Interviewer: The surface this nanobody covers is mostly beta strand, with a short loop, on F0F1 ATP synthase subunit epsilon from Bacteroidales.

The target is: MLVNVYTPEFTRSFEASAVFLPGSSAPFEVLPGHAPIISTLEAGELRWRGAEGEESLAIKSGAVRVSNDTVEICAEV

The starting nanobody is: QVQLQESGGGLVQAGGSLRLSCAASGSIDDSLNWTWYRQAPGKQREWVATMLYSGYPDYASSVEGRFTLSRDNAKNTVYLQMNSLKPEDTAVYYCNLKNLGEEYWGQGTQVTVSS

A model of the two together, with the target as the first chain:
Amino acid sequence: MLVNVYTPEFTRSFEASAVFLPGSSAPFEVLPGHAPIISTLEAGELRWRGAEGEESLAIKSGAVRVSNDTVEICAEV
Amino acid sequence: QVQLQESGGGLVQAGGSLRLSCAASGSIDDSLNWTWYRQAPGKQREWVATMLYSGYPDYASSVEGRFTLSRDNAKNTVYLQMNSLKPEDTAVYYCNLKNLGEEYWGQGTQVTVSS
Repeated sequence: MLVNVYTPEFTRSFEASAVFLPGSSAPFEVLPGHAPIISTLEAGELRWRGAEGEESLAIKSGAVRVSNDTVEICAEV
Repeated sequence: QVQLQESGGGLVQAGGSLRLSCAASGSIDDSLNWTWYRQAPGKQREWVATMLYSGYPDYASSVEGRFTLSRDNAKNTVYLQMNSLKPEDTAVYYCNLKNLGEEYWGQGTQVTVSS
């Protein structure tokens, strides 16, 4: 899956096999083939499975859009 | 400015143990992740293990079960306990502290495992 992270301070793009998101209702996971979704994110750990193990970013708030195995995240850090 | 200093490397016989330390100096953001990499001569740098800022440890399959991460937040230090060492573990081990927004590297510590 392609992941795009947009913040006021930086933009990053990377490949991930799984993304774990701090959803406003509950934490949730996005895997390849996930149905389209738009959701808000609360403060917490944005975590993903990359080629070099798991990585994470602490965020204060944000939103996510998932479609066509692309995960687009706008976040405040 | 953050500076990382690795220590604890050395020469050890196969089957032996070493504990590497990585100490951070300066004011560090407590939301950065600690990563160990290693590089043998003539080879590409290899991911070894990561301690996420949340305390979650993750290991490369080649070291899982033999290497253990731990952290002392009061000392801004991460440890890599390396047990059951093999000659294939011979490399310079690098400490890395990063997130998507910033990244810091140590200078490395040599680990040599003799047969």

How do they meet?

Designer: Numbering sequentially along each chain, rather than by an antibody scheme, the binder's CDR2 and framework face a charged patch including target E45, R47, E52 and E54. CDR1 meets target S56, while CDR3 reaches a largely hydrophobic pocket. All structures and outcomes here are computed predictions, not measurements. Each mutant is made from, and compared with, the best design so far, called the template.

Interviewer: Binder L52 rests against target R47, E54, E55 and S56, while binder G101 grazes target F10 and R12. Does L52Y/G101D still hold on as well?

Designer: No, predicted binding is far weaker, with no reliable pose. Tyrosine may crowd the strands, or aspartate may sit poorly beside target F10.

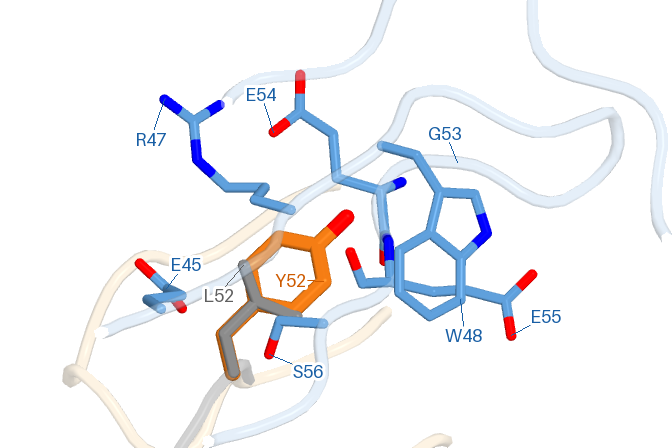
L52Y overlaid on the template's pose, with the old side chain gray, the new one orange and target residues, including R47 and E54, blue. Each close-up shows one of several predicted models, with close polar atoms joined by dashes; the text goes by what most predictions agree on, which may be fewer bonds.

Interviewer: Binder N33 hydrogen-bonds to target S56, both backbone and side chain, and binder Y53 lies against target E45, S56 and A58. Should I expect N33T/Y53R to leave binding intact?

Designer: Expect it to get much worse. No convincing complex forms, perhaps because the shorter threonine cannot reproduce asparagine's hydrogen bonds, or because the ring is lost.

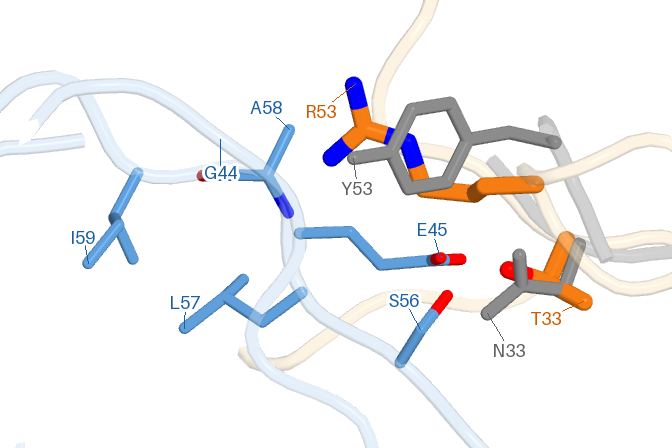
N33T/Y53R overlaid on the template's pose near target E45, S56 and A58.

Interviewer: Binder S54 hydrogen-bonds to target E45. If I introduce S54N/G101A, also replacing the glycine near target F10, does binding go down?

Designer: Yes, it is predicted to drop sharply, leaving the placement uncertain. Both changes add only a little bulk, so space may be tight at one of these sites.

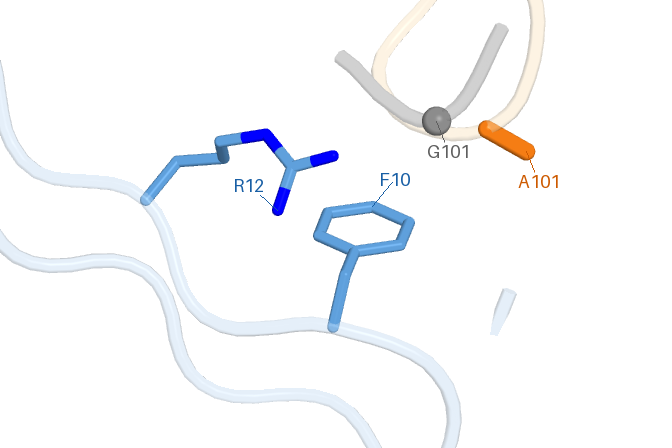
G101A overlaid on the template's pose beside target F10 and R12.

Interviewer: N33R/Y53F changes two binder residues that touch target S56. Does it hold on as well?

Designer: No, far less well in the model, with no settled pose. Phenylalanine only removes a hydroxyl, so I suspect the long arginine, though their effects aren't separated.

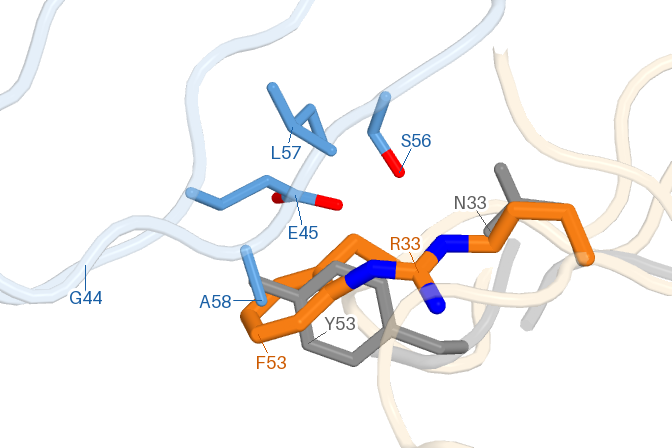
N33R/Y53F overlaid on the template's pose near target E45 and S56.

Interviewer: Binder L100 nestles among target V5, F10, R12, F14, W48 and L57, and its backbone hydrogen-bonds to that arginine. Would Y53L/L100F, which also removes the ring beside target A58, alter binding?

Designer: Yes, much for the worse, the prediction says, and no dependable pose emerges. Phenylalanine may be too large for a pocket that accommodates leucine.

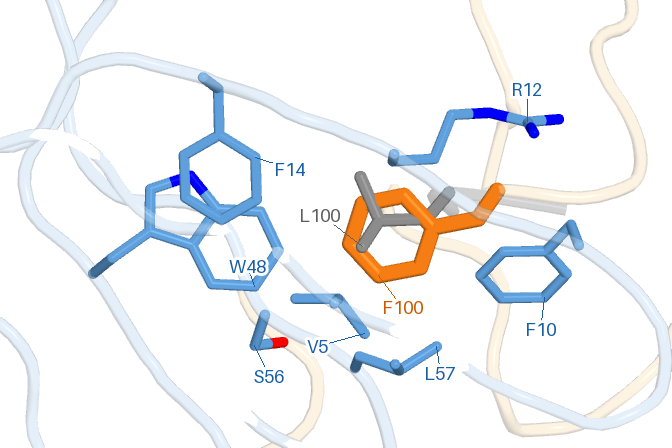
L100F overlaid on the template's pose among target V5, F14 and W48.

Interviewer: Binder N99, in CDR3, leans on target L57, next to the residues under binder Y53. Does binding go down with Y53D/N99L?

Designer: Yes, computed binding falls steeply, without a clear pose. Aspartate would give up ring packing and bring negative charge near target E45, a plausible penalty.

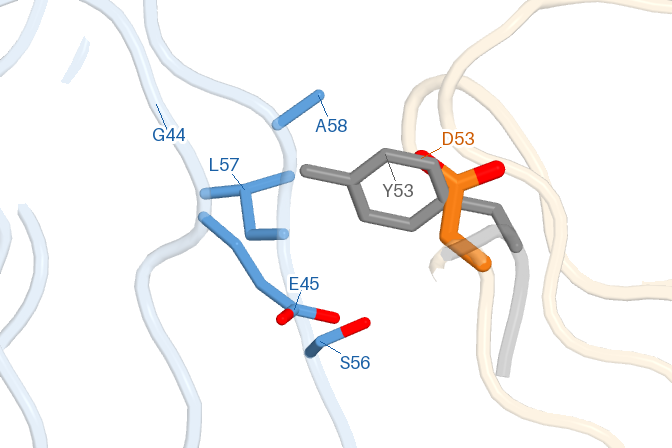
Y53D overlaid on the template's pose near target E45 and A58.

Interviewer: L100I/G101Y changes the binder's pocket leucine and the glycine skimming target F10. Does it keep its hold?

Designer: No, its predicted hold is much poorer and its position unresolved. Isoleucine branches closer to the backbone and may fit badly, or the loop may need glycine's flexibility.

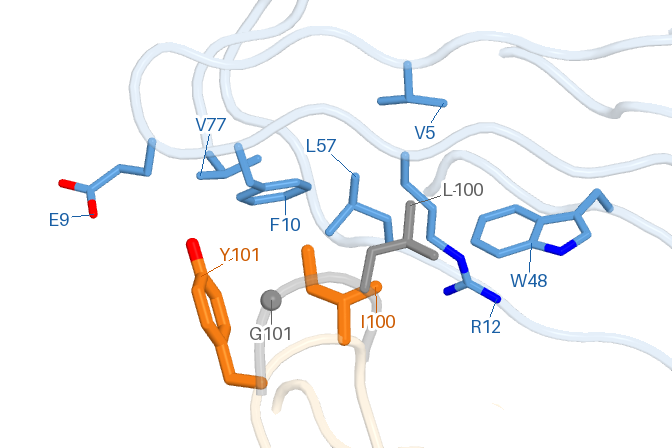
L100I/G101Y with target F10, R12 and W48.

Interviewer: Binder T50, in CDR2, just brushes target E54. Should T50V/Y53F, which also alters the ring against target E45, leave binding intact?

Designer: No, expect a large loss, with no trustworthy pose. Each change removes a hydroxyl while roughly preserving shape, and the original contacts don't explain such a cost.

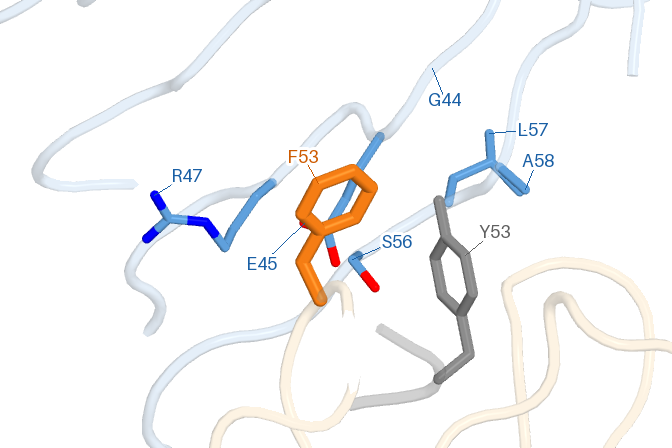
Y53F overlaid on the template's pose beside target E45, S56 and A58.

Interviewer: N33M/L100G replaces the binder's hydrogen-bonding partner for target S56 and its pocket leucine. Does binding go down?

Designer: Yes, modelled binding drops heavily, and no arrangement is convincing. Methionine lacks the amide and glycine cannot fill a pocket, so either could be responsible.

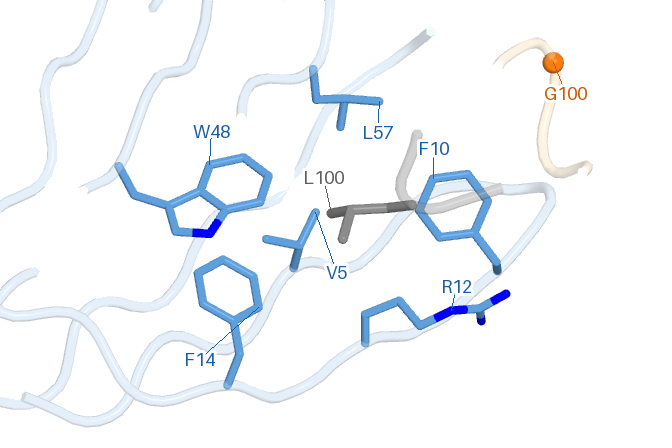
L100G overlaid on the template's pose among target V5, F14 and W48.

Interviewer: Binder S31, in CDR1, lightly touches target A58, as binder T50 does target E54. Does S31D/T50H hold on as well as the template?

Designer: No, it is predicted to do far worse, with no definite pose. Light contact need not mean spare room: histidine may crowd the interface, or aspartate may be repelled by this acidic surface.

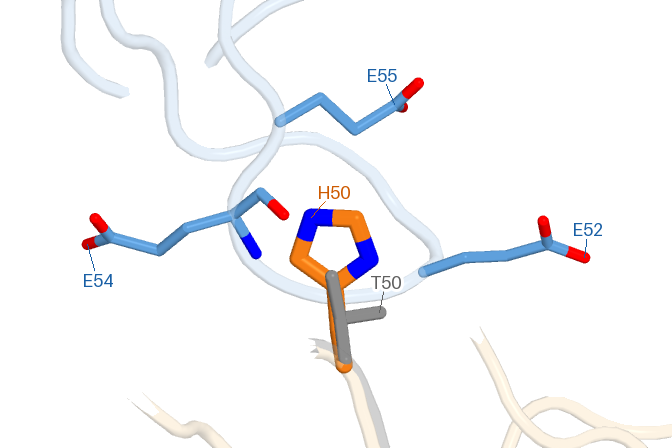
T50H overlaid on the template's pose near target E52 and E54.

Interviewer: S31W/L52R changes that serine near target A58 and the leucine against target R47 and E54. Should I expect binding to change?

Designer: Yes, expect it to worsen greatly. The placement is unreliable, but both replacements are bulky, and the new arginine might be repelled by target R47 despite the nearby glutamates.

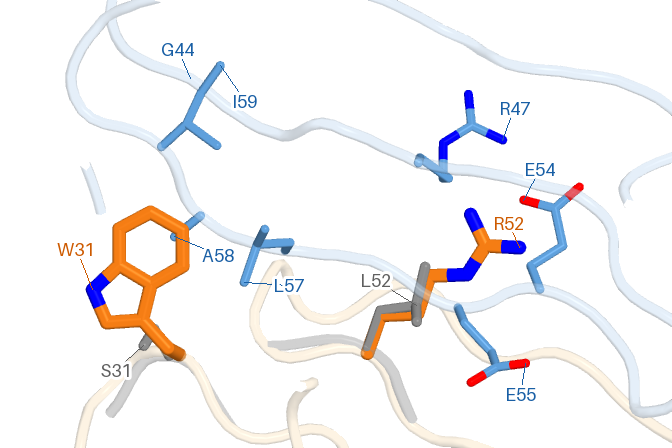
S31W/L52R overlaid on the template's pose near target R47, E54 and A58.

Interviewer: In the binder's CDR2, Y56 rests on target E54, while D58 hydrogen-bonds to that glutamate's backbone and forms a salt bridge with target R49. If I introduce Y56T/D58N, does binding go down?

Designer: No, predicted binding goes up, and this mutant becomes the template. Binder T56 has no consistent contact. Binder N58 loses the salt bridge but keeps the backbone hydrogen bond and sits against target E54. Shedding a negative charge among glutamates may outweigh the lost contacts, though neither change can be credited alone.

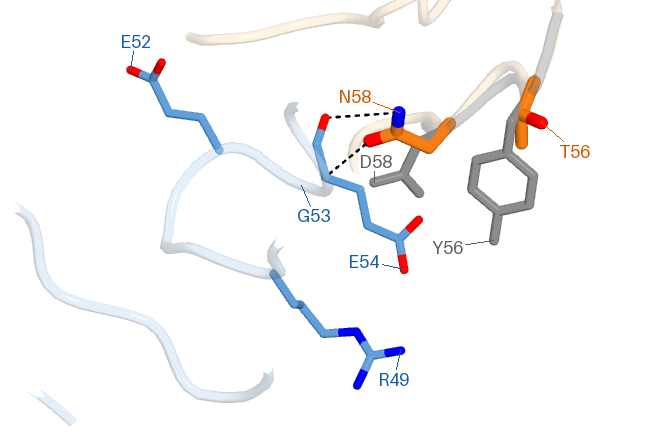
Y56T/D58N with target R49, E52 and E54.

Interviewer: Binder L52 now lies against target R47, E54 and E55, and binder L100 still occupies the pocket. Does L52I/L100N hold on as well?

Designer: No, far less well by prediction, and without a credible pose. Burying a polar amide among hydrophobic residues is probably costly, although isoleucine's shape could contribute.

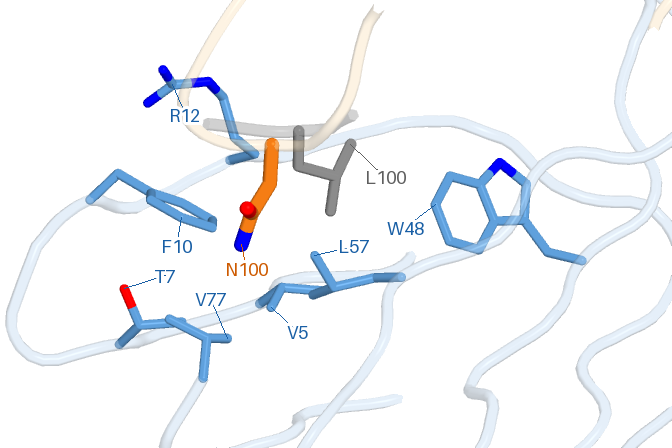
L100N overlaid on the template's pose among target V5, W48 and L57.

Interviewer: Neither binder T56 nor binder E103, in CDR3, touches the target consistently. Should I expect T56K/E103S to leave binding intact, or change it?

Designer: Change it for the better, according to the model, so both changes join the template. Binder K56 forms a salt bridge with target E54, despite lying near the positive target R47, while binder S103 makes no lasting contact. The bridge may help, as may removing another acid from the binder.

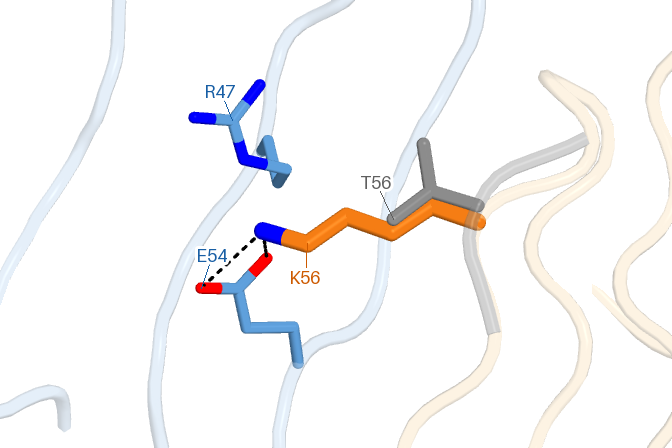
T56K with target R47 and E54.

Interviewer: Binder T50 now grazes target E52 and E54. With T50Y/L100I, which also reshapes the pocket leucine, does binding go down?

Designer: Yes, the predicted drop is large and the pose indeterminate. Tyrosine may not fit. L100I has now appeared in two poor mutants, but each time with a bulky partner.

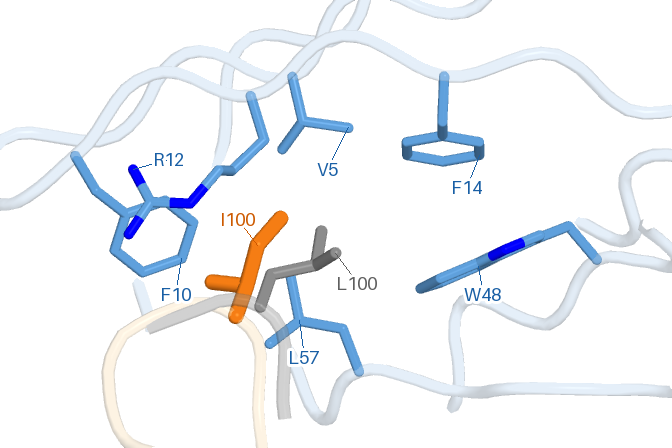
L100I overlaid on the template's pose among target F10, F14 and W48.

Interviewer: S54E/G101F replaces the binder serine bonded to target E45 and the glycine near target F10 and R12. Does it still hold on as well?

Designer: No, modelled binding is much weaker. Binder F101 does settle against target F10, but binder E54 only brushes target E45, and the hydrogen bond is gone. Repulsion between the two acids may outweigh any added packing.

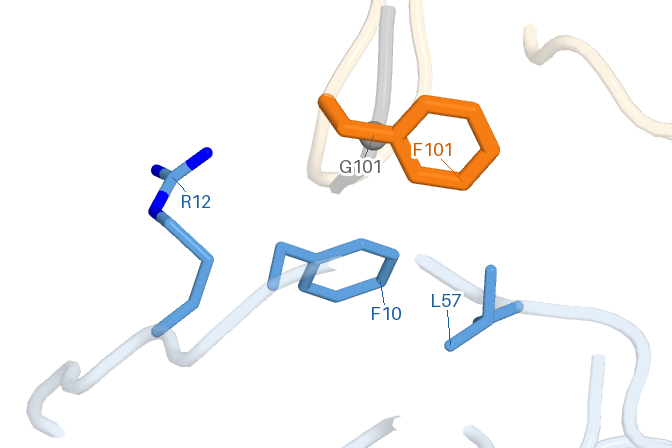
G101F with target F10, R12 and L57.

Interviewer: Binder Y53 still covers target E45, S56 and A58, and binder K56 pairs with target E54. Should Y53F/K56R leave binding intact?

Designer: No, expect it to be far worse. Binder F53 keeps those contacts and adds target L57, and binder K98 gains a salt bridge to target E55. However, binder R56 loses the bridge to target E54 while staying near target R47, so repulsion may dominate. The missing hydroxyl could matter too, since every mutant containing Y53F has fared badly.

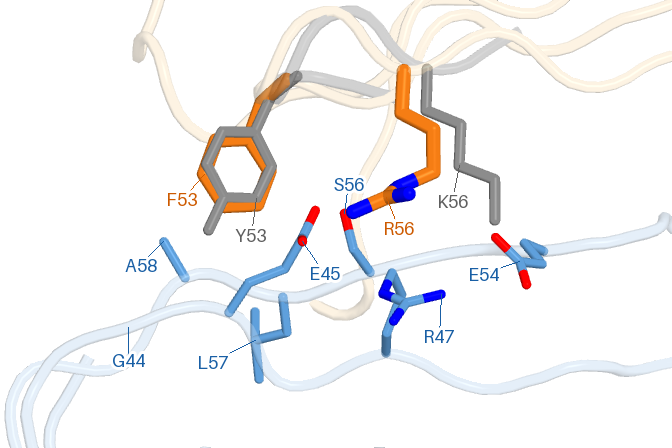
Y53F/K56R with target E45, R47, E54 and L57.

Interviewer: N33D/G101L changes the binder amide bonded to target S56 and the glycine beside target F10. Does binding go down?

Designer: Yes, steeply in the prediction, with no secure pose. Aspartate resembles asparagine in shape, but its side chain cannot donate a hydrogen bond. That may matter, as may leucine's bulk.

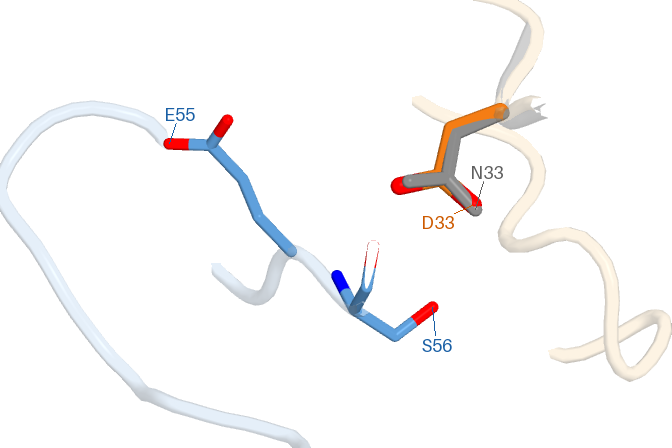
N33D overlaid on the template's pose beside target E55 and S56.

Interviewer: L52H/G101I replaces that same glycine and the binder leucine lying across target R47, E54 and E55. Does it hold on as well?

Designer: No, computed binding is far poorer and the placement doubtful. Histidine may pack less well than leucine, or branched isoleucine may strain CDR3.

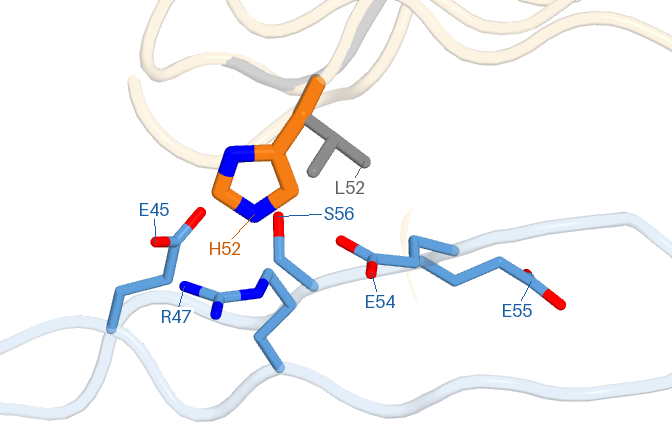
L52H overlaid on the template's pose near target R47, E54 and E55.

Interviewer: Which design comes out best overall?

Designer: The one carrying Y56K/D58N/E103S relative to the start. Its predicted binding is far better than the starting design's, and its interface is modelled with confidence.

Its sequence is: QVQLQESGGGLVQAGGSLRLSCAASGSIDDSLNWTWYRQAPGKQREWVATMLYSGKPNYASSVEGRFTLSRDNAKNTVYLQMNSLKPEDTAVYYCNLKNLGESYWGQGTQVTVSS

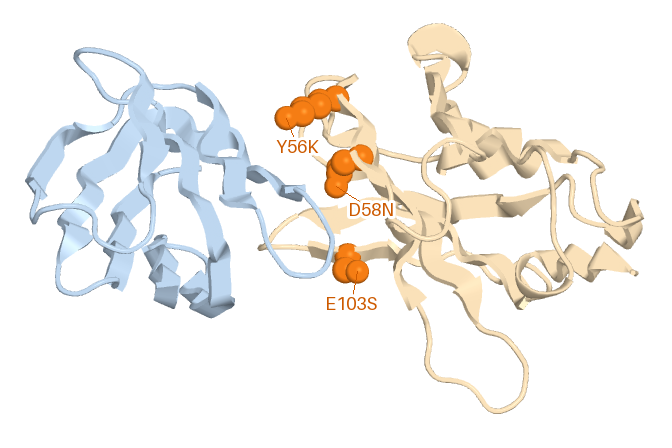
The whole final complex, with the target pale blue, the binder pale orange and side chains that differ from the start as orange spheres.

Interviewer: So what does this target want from a binder?

Designer: The predictions favor keeping binder L100 in the hydrophobic pocket, flanked by N99 against target L57 and a small, flexible G101. Along the strands, they favor the binder's N33 amide bonded to target S56, its S54 hydroxyl bonded to target E45, and its aliphatic L52 and aromatic Y53 for packing. Framework residues Y37 and W47 meet the target loop at E52, though neither is varied.

They also favor a less negative binder, with lysine at 56 and a neutral amide at 58 both engaging target E54. They discourage new acids facing target E45, extra bulk at binder positions 50, 52 and 101, and assuming that a similar side chain is a safe replacement. Because the changes all come in pairs, each preference at a single position remains an inference.